# Antibody variants against an archaeal PUA-like domain protein

The target is the rRNA small subunit methyltransferase F RNA-binding PUA-like domain-containing protein from Archaeoglobales.

Target sequence (residues unprefixed): MKEKIANFLEKQFGISKEEFFSLNLEFEERGKRRVYAFKPCNLDLPTYHYGIYFGTLDDNGFRLSIEGCFLVGKFAKKNVLTVDDEKALAWMSGKDIECNLRGYVIVKWRKFFLGCGKANGKILRNFVPKNRRIAVSESSL

Starting antibody Fv (heavy chain H:, light chain L:, each numbered sequentially): VH: QVQLVQSGAEVKKPGASVKVSCKAFGYTSAPQLIHWVRQAPGQGLEWVGWILFELGWTKYAQKFQGRVTMTRDTSISTAYMELSRLRSDDTAVYYCARGPYLFAIGDNLVWGQGTMVTVSS VL: DIQMTQSPSSVSASVGDRVTIACRASQDISNRLNWYQQRPGKAPQLLIYAATNLASGVPSRFSGSGSGTDFTLTINSLQPEDFATYYCQQTDTNSWTFGGGTKLEIK

The predicted pose of the binder on its target:
Amino acid sequence: MKEKIANFLEKQFGISKEEFFSLNLEFEERGKRRVYAFKPCNLDLPTYHYGIYFGTLDDNGFRLSIEGCFLVGKFAKKNVLTVDDEKALAWMSGKDIECNLRGYVIVKWRKFFLGCGKANGKILRNFVPKNRRIAVSESSL
Amino acid sequence: QVQLVQSGAEVKKPGASVKVSCKAFGYTSAPQLIHWVRQAPGQGLEWVGWILFELGWTKYAQKFQGRVTMTRDTSISTAYMELSRLRSDDTAVYYCARGPYLFAIGDNLVWGQGTMVTVSS
Amino acid sequence: DIQMTQSPSSVSASVGDRVTIACRASQDISNRLNWYQQRPGKAPQLLIYAATNLASGVPSRFSGSGSGTDFTLTINSLQPEDFATYYCQQTDTNSWTFGGGTKLEIK
């Protein structure tokens, strides 16, 4: 499983196997191809100690979760969409955004990684779960 | 690695306003919500609202709508909560707490030490 | 709003006892529940995150269990420093809600 994920991350995002394996993570599949990451020892790193949802594995690729993007996004060399403040708001609010890339794409805003979507060359589909969205449309005024 | 330091205790009369500060130290890898939570003497914890530190957007608990204003100054890494038209039942310790908007991750919630606000005639 | 119902509101116990504290959410929150310990005059301190995980530096006599709507904090073999108030907190949404608290007192 770990090697299969490493192959997808390298192909999709240019993340080297050396960089990925340096995280010293273990993986477990649960349910419908949902992959959970575990940290055997967490003294040195930001902690996803006890089965953090890492992403979804399919036959043609690996969709990172938001937490998966947090863990590996710093190593990504391609399929990274850098967004301005307006698009970051739209993304964190659960909206699709414009994107000319194809396949799985990591959203980057300033120094932050905001999640992974799937792009068709025109639109980046948003997978931010409803309960994690910033409900901004009502709150400010 | 991250510490939140709050401003000192305040004593106010009914009808006044109070502004509590919360200064964040340390690096963060994700956008941050600064939450405000209060606790009246002998009572439980009550959420007041949050501010998205990077953009200044807010959400307030309905009970505080119209009386609370949350702001921040990114140049000094400081968030503020202002509560107006104070009354005696606003007497409480006010805490700031910082968490990423992505709460599925670890033990990354950090609390300030609290600021006692006393409202008395 | 997600309501958190915490019980009992208080419990009297002796050093060495086992204590359990319950927290019920008004809807499924998966494992997105924290437990806090608050000693008098102090800020809340995180004990348990994601329902079952001990926070850094928390003794192994503390444990959390449950998922969905029903959650339990267990303290095995109470120590003098464990007499405090305990709160559950849902983190399924960014609009936090807390249980009403459980005061643990010396018998």
């Amino acid at each position: 499983m770990k090697e299969k994920i490493a192959n997808f991350l390298e192909k999709q995002f240019g993340i080297s196997k050396e960089e990925f394996f340096s995280l010293n993570l273990e993986f477990e599949e649960r349910g419908k191809r949902r992959v959970y990451a575990f940290k055997p020892c967490n003294l040195d790193l930001p902690t996803y100690h006890y089965g953090i949802y890492f992403g979804t594995l399919d036959d043609n690729g690996f969709r990172l979760s938001i937490e998966g993007c947090f863990l590996v996004g710093k190593f990504a060399k391609k399929n990274v969409l850098t967004v301005d403040d307006e698009k970051a708001l739209a993304w964190m609010s659960g909206k699709d955004i414009e994107c000319n890339l194809r396949g799985y794409v990591i959203v980057k805003w300033r120094k932050f990684f905001l999640g992974c979507g799937k792009a068709n060359g025109k639109i980046l589909r948003n997978f931010v779960p409803k309960n994690r969205r910033i409900a901004v449309s009502e709150s400010s005024l | 690695q991250v510490q939140l330091v709050q401003s000192g205790a305040e004593v106010k009369k009914p009808g006044a306003s109070v502004k509590v500060s919360c200064k964040a130290f340390g690096y963060t890898s994700a956008p941050q919500l600064i939450h405000w939570v209060r606790q009246a003497p002998g009572q439980g914890l009550e959420w007041v609202g949050w501010i998205l530190f990077e953009l200044g957007w807010t959400k307030y608990a309905q009970k505080f709508q119209g009386r609370v204003t949350m702001t921040r100054d990114t140049s000094i890494s400081t968030a503020y909560m202002e509560l107006s038209r104070l009354r005696s039942d606003d007497t409480a310790v006010y805490y700031c707490a910082r968490g990423p908007y992505l709460f599925a991750i670890g033990d990354n919630l950090v609390w300030g030490q609290g600021t006692m606000v006393t409202v008395s005639s | 709003d997600i309501q958190m119902t915490q019980s009992p509101s208080s419990v009297s116990a002796s050093v060495g006892d086992r204590v359990t504290i319950a927290c019920r959410a008004s809807q499924d929150i998966s494992n997105r529940l924290n437990w806090y310990q608050q000693r008098p005059g102090k800020a809340p301190q995180l004990l348990i995150y994601a329902a079952t995980n001990l926070a850094s530096g928390v003794p192994s006599r503390f444990s959390g269990s449950g998922s969905g709507t029903d959650f339990t904090l267990t303290i095995n073999s109470l120590q003098p420093e464990d007499f405090a108030t305990y709160y559950c907190q849902q983190t399924d949404t960014n609009s936090w809600t807390f249980g009403g608290g459980t005061k643990l007192e010396i018998k």

All structures and outcomes here are computed predictions, not laboratory measurements.

## Design 1

What happens when H:Y101V puts a small, branched side chain into CDR-H3?

Prediction: The modelled interface improves greatly. Valine keeps tyrosine's contacts with M92 and I134, while H:L102 gains L114 and V128, and H:F103 reaches I66. Removing the ring probably lets the loop settle closer to this hydrophobic patch. This design becomes the parent, the basis for further mutations.

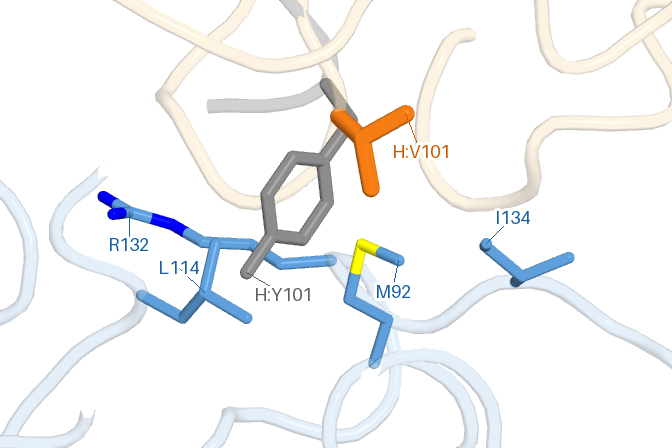
H:Y101V, with the old side chain gray, the new one orange, and target residues M92, L114, R132 and I134 blue. In every panel, a dashed line is a polar contact in that particular model; a bond that most other predictions lack is treated as absent in the text.

## Design 2

How do L:T91N and L:T93I, both in CDR-L3, affect the parent?

Prediction: The pair is expected to help. Neither threonine nor asparagine at L:91 holds a steady contact, but isoleucine brings L:93 against R132 and I134. Elsewhere, H:W57 hydrogen-bonds to the A135 backbone, L:N53 meets Y50, and L:N94 picks up I134 as H:V101 releases it. The added nonpolar surface may contribute, though neither mutation is tested alone. Both carry forward.

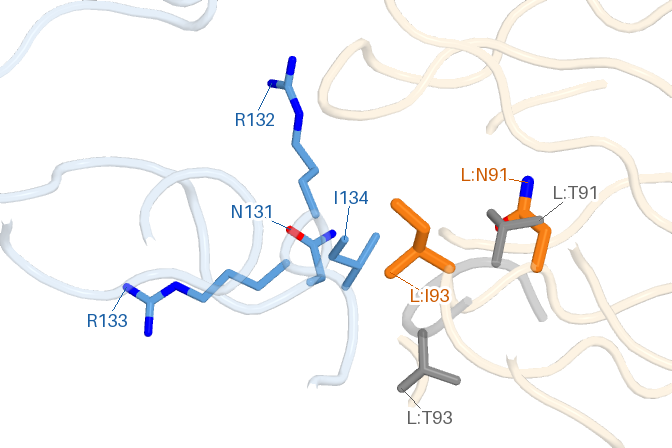
L:T91N and L:T93I with target residues N131, R132, R133 and I134.

## Design 3

What follows from combining H:V101E and H:F103L in CDR-H3?

Prediction: This design is predicted to bind far worse. Glutamate trades valine's M92 contact for a backbone hydrogen bond to R132. Leucine only grazes E67 and R132, whereas phenylalanine rests against I66, E67 and F70. Between them, H:L102 loses I66, L114 and V128. The new charge, the missing ring or both could unseat the loop. The parent stays.

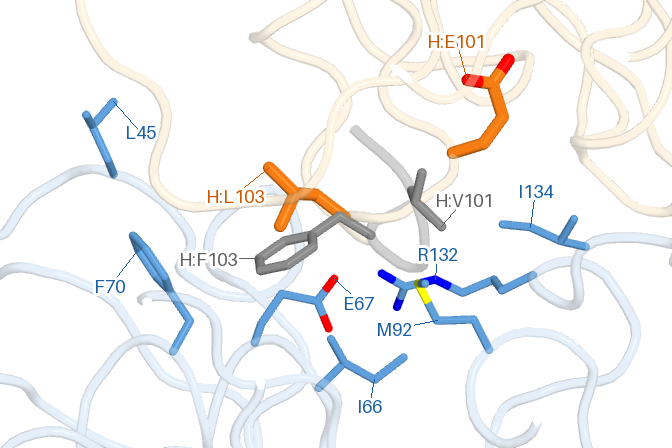
H:V101E and H:F103L with target residues including I66, E67, F70, M92 and R132.

## Design 4

How does the CDR-H3 mutation H:L102R fare?

Prediction: A much weaker binder is expected. Leucine nestles among I66, M92, L114 and V128 and makes a backbone hydrogen bond to R132. With arginine, no reliable bound arrangement emerges, so its contacts are unknown. A hydrophobic pocket beside R132 is presumably a poor home for a positive charge. The parent keeps leucine.

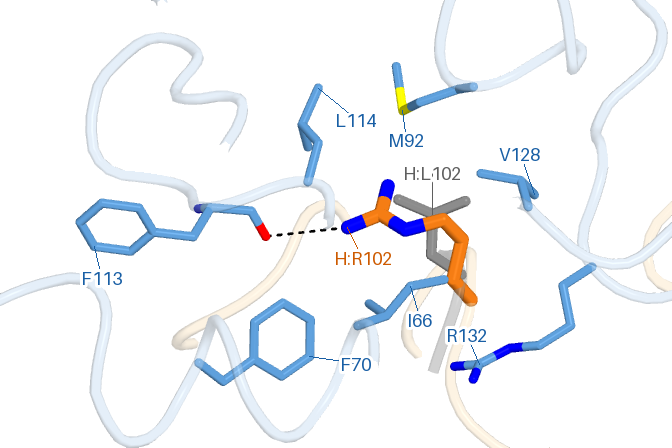
H:L102R with target residues including I66, M92, L114, V128 and R132.

## Design 5

What is the effect of pairing H:L52V with H:L55F in CDR-H2?

Prediction: The modelled interface deteriorates sharply. H:52 loses its faint contacts with L89, M92 and I134. At H:55, phenylalanine keeps D85 and W109 but exchanges L89 for A88 and M92. H:P31 and H:V101 both lose M92, and H:W57 loses its bond to A135. The ring may crowd its neighbours, although the two mutations cannot be separated here. Neither is kept.

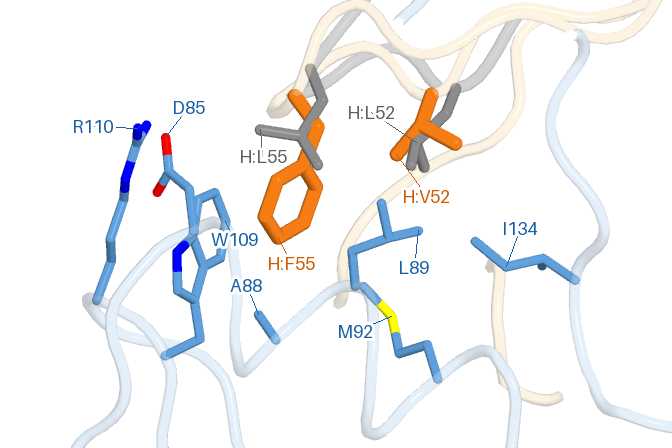
H:L52V and H:L55F with target residues including D85, A88, L89, M92 and W109.

## Design 6

What does H:L55W do on its own in CDR-H2?

Prediction: It is expected to hurt considerably. Tryptophan touches D85, L89 and W109 just as leucine does, yet H:P31 and H:V101 lose M92, and the bond from H:W57 to A135 disappears. The bulky indole seems to disturb the surrounding fit without finding new partners. The parent is unchanged.

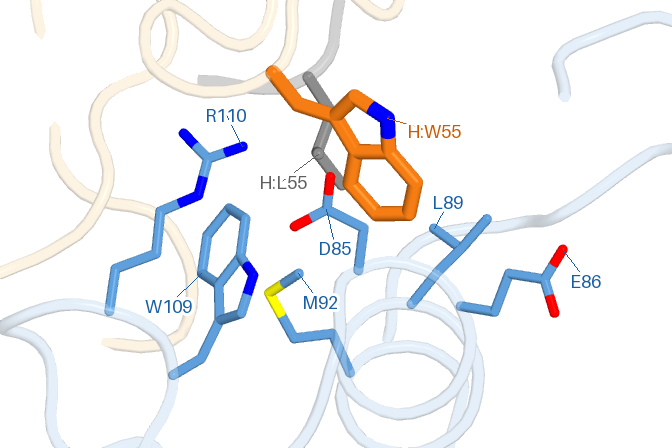
H:L55W with target residues including D85, L89, M92 and W109.

## Design 7

How does a design with H:L102M and H:N108V in CDR-H3 compare?

Prediction: It is predicted to bind about as well as the parent. Methionine preserves leucine's contacts except L114, and H:108 has no steady partner before or after. H:T28 gains a backbone hydrogen bond to K111, while H:P31 and H:V101 lose M92. The pocket apparently accepts a flexible hydrophobic substitute, but neither mutation is adopted.

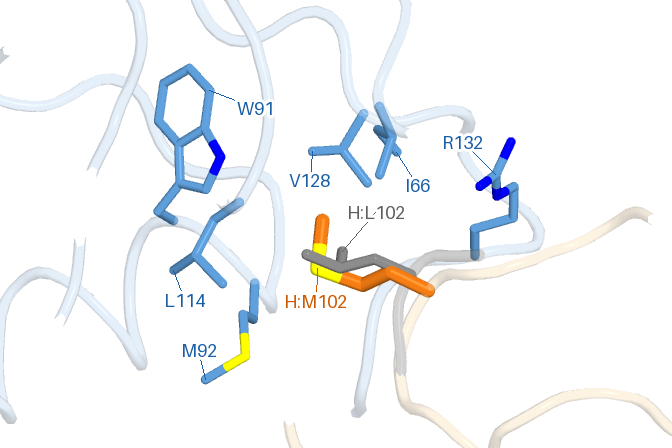
H:L102M with target residues including I66, M92, L114, V128 and R132.

## Design 8

What results when H:F103K places lysine in CDR-H3?

Prediction: The design is expected to be a weaker binder. Lysine retains F70 and adds a backbone hydrogen bond to R132, but gives up I66 and E67. H:V101 also loses M92, H:L102 loses V128, and L:N53 loses Y50. Although E67 is acidic, no salt bridge appears, and the site seems to prefer a broad ring. Phenylalanine stays.

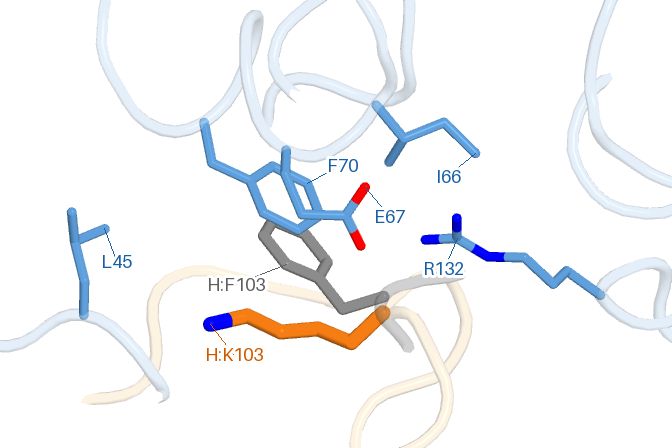
H:F103K with target residues L45, I66, E67, F70 and R132.

## Design 9

What comes of H:L52F in CDR-H2 together with H:L102I in CDR-H3?

Prediction: Much worse binding is predicted. Phenylalanine turns the glancing contacts of H:52 into packing against M92 and W109. Isoleucine keeps I66, M92 and the R132 bond but misses L114 and V128. H:P31 and H:V101 lose M92, and H:W57 loses its A135 bond. Crowding near M92 or a poorly fitting β-branched side chain could be responsible. Both mutations are dropped.

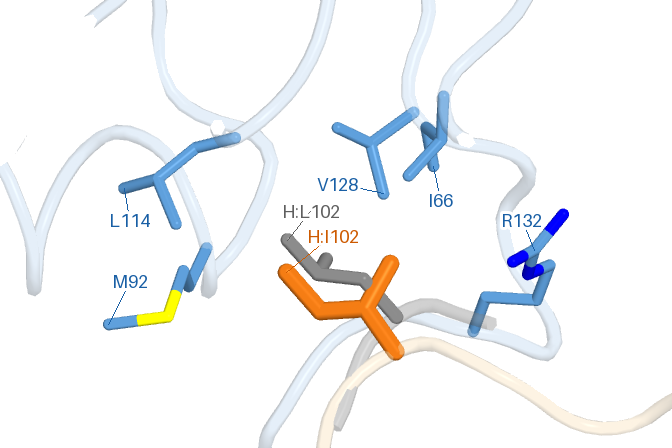
H:L102I with target residues I66, M92, L114, V128 and R132.

## Design 10

How does the interface respond to H:W57V in CDR-H2?

Prediction: The modelled interface improves. Valine still lies against L89 and V136, while tryptophan's S140 contact and hydrogen bond to the A135 backbone vanish. These contacts do not explain the gain, though a compact side chain may simply fit more easily. H:W57V joins the parent.

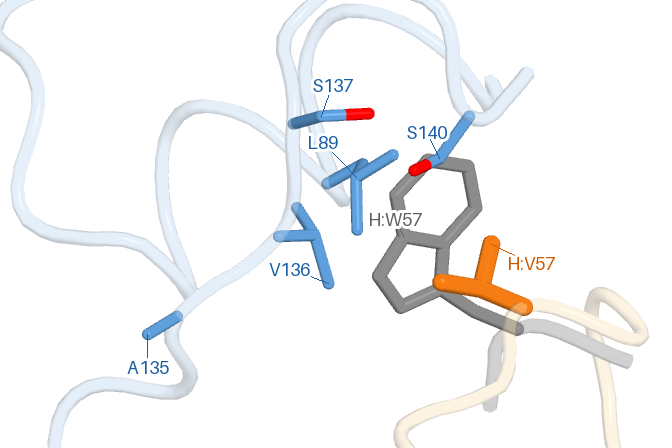
H:W57V with target residues including L89, A135, V136 and S140.

## Design 11

What does L:N53I in CDR-L2 do to the design?

Prediction: Little change in binding is expected. Asparagine rests against Y50, whereas isoleucine finds no lasting partner, suggesting that this contact contributes little. The parent retains asparagine.

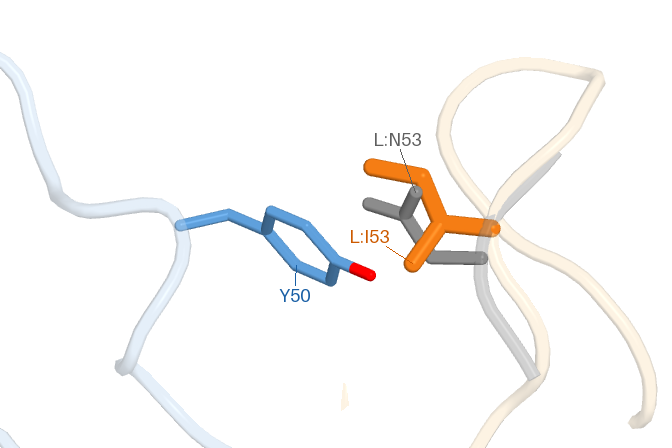
L:N53I with target residue Y50.

## Design 12

How does H:L55F fare alone, now that CDR-H2 carries H:V57?

Prediction: The mutation is expected to hurt. Phenylalanine keeps D85, L89 and W109 and adds A88 and M92, while H:F103 gains L45. However, H:P31 loses W109 and H:W50 loses I134. The ring's wider reach probably comes at the expense of the overall fit. Leucine stays.

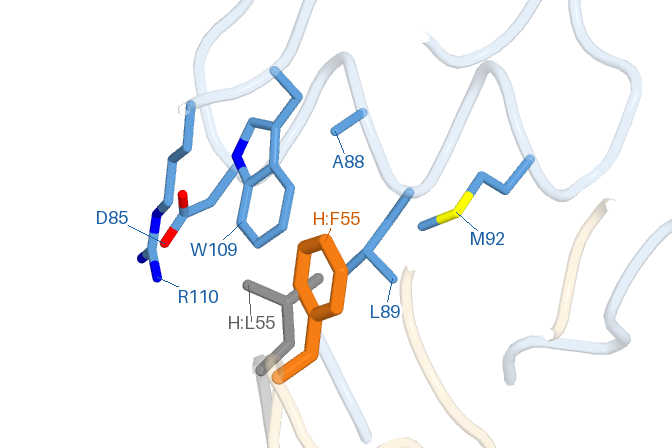
H:L55F with target residues including D85, A88, L89, M92 and W109.

## Design 13

What happens when H:E54D shortens an acidic side chain in CDR-H2?

Prediction: The modelled interface is about as good as before. Aspartate maintains the contacts with W109 and F112 and adds a backbone hydrogen bond to R110, while H:D107 reaches P46. Either acid appears to suit the site, and the additions bring no clear benefit. The parent stands.

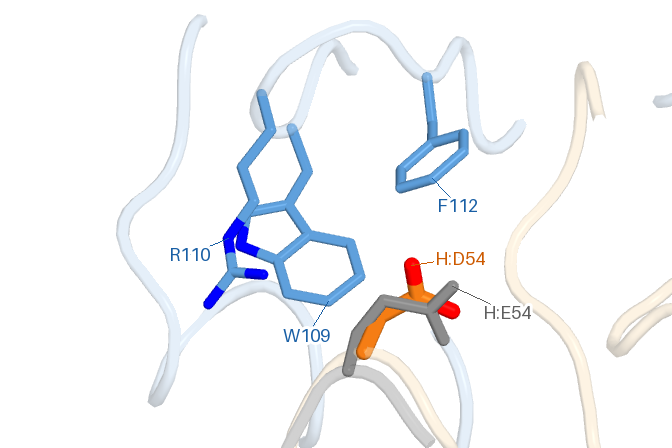
H:E54D with target residues W109, R110 and F112.

## Design 14

What is the outcome of H:L55W in CDR-H2 with L:R32L in CDR-L1?

Prediction: The pair is predicted to give a far weaker binder. H:55 still meets D85, L89 and W109, and L:32 still meets N131, but H:W50 loses I134 and H:V57 loses L89. Design 6 makes tryptophan's bulk the likelier cause, although L:R32L is untested alone. Neither carries forward.

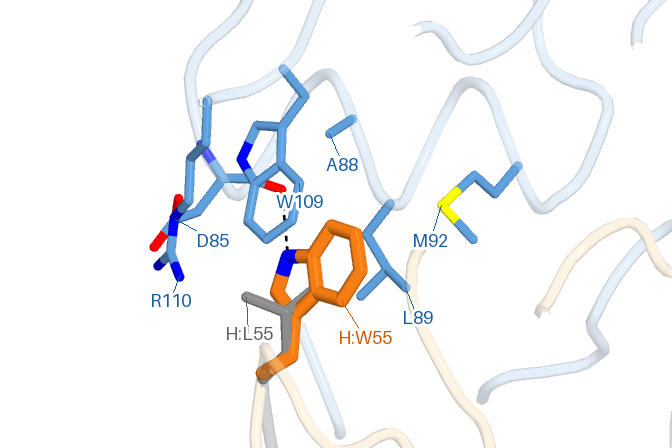
H:L55W with target residues including D85, A88, L89, M92 and W109.

## Design 15

How does H:L55F in CDR-H2 combine with H:L109I in CDR-H3?

Prediction: The modelled interface deteriorates greatly. Phenylalanine again adds A88 and M92, and H:109 makes no steady contact in either form. H:Y27 loses K111, H:P31 loses the target's W109, and H:V101 loses M92. The setback exceeds that of Design 12, so H:L109I may add an indirect cost, perhaps through loop shape. The parent remains.

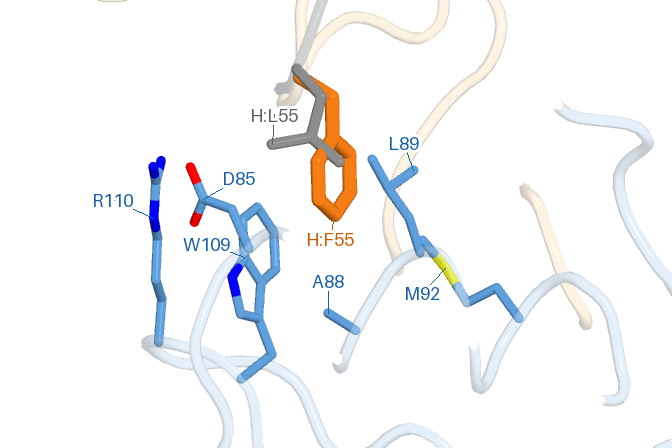
H:L55F with target residues D85, A88, L89, M92, W109 and R110.

## What the predictions favor

Design 10 is the best overall. It carries H:W57V, H:Y101V, L:T91N and L:T93I, has a confidently modelled interface, and is predicted to bind far better than the start.

Final sequence: VH: QVQLVQSGAEVKKPGASVKVSCKAFGYTSAPQLIHWVRQAPGQGLEWVGWILFELGVTKYAQKFQGRVTMTRDTSISTAYMELSRLRSDDTAVYYCARGPVLFAIGDNLVWGQGTMVTVSS VL: DIQMTQSPSSVSASVGDRVTIACRASQDISNRLNWYQQRPGKAPQLLIYAATNLASGVPSRFSGSGSGTDFTLTINSLQPEDFATYYCQQNDINSWTFGGGTKLEIK

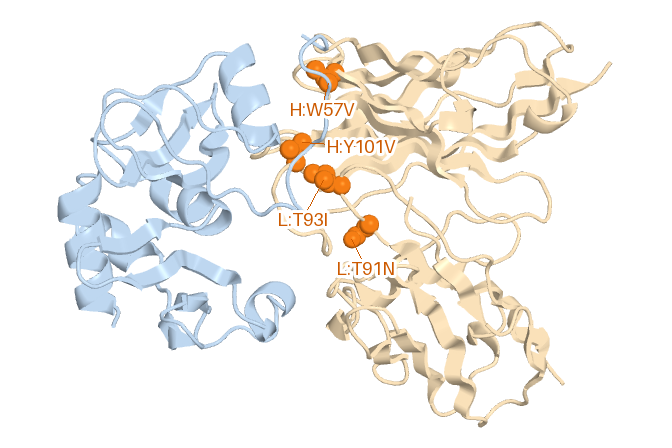
The final complex, with the target pale blue, the binder pale orange and side chains that differ from the start as orange spheres.

The predictions favor hydrophobic side chains of well-matched size. In CDR-H3, that means a small valine at H:101 beside M92, leucine or possibly methionine at H:102 in the pocket of I66, M92, L114 and V128, and phenylalanine at H:103 across I66, E67 and F70.

In CDR-H2, they favor leucine at H:55 against D85, L89 and W109, and valine at H:57 against L89 and V136, with either acid at H:54. H:P31 covers M92, W109, F112 and L114, while H:W50, L:I93 and L:N94 gather around I134.

They disfavor aromatic rings at H:55, tyrosine at H:101, positive charge at H:102 or H:103, and possibly an acid at H:101. An extra contact or hydrogen bond appears to matter less than keeping the neighbouring hydrophobic residues well seated.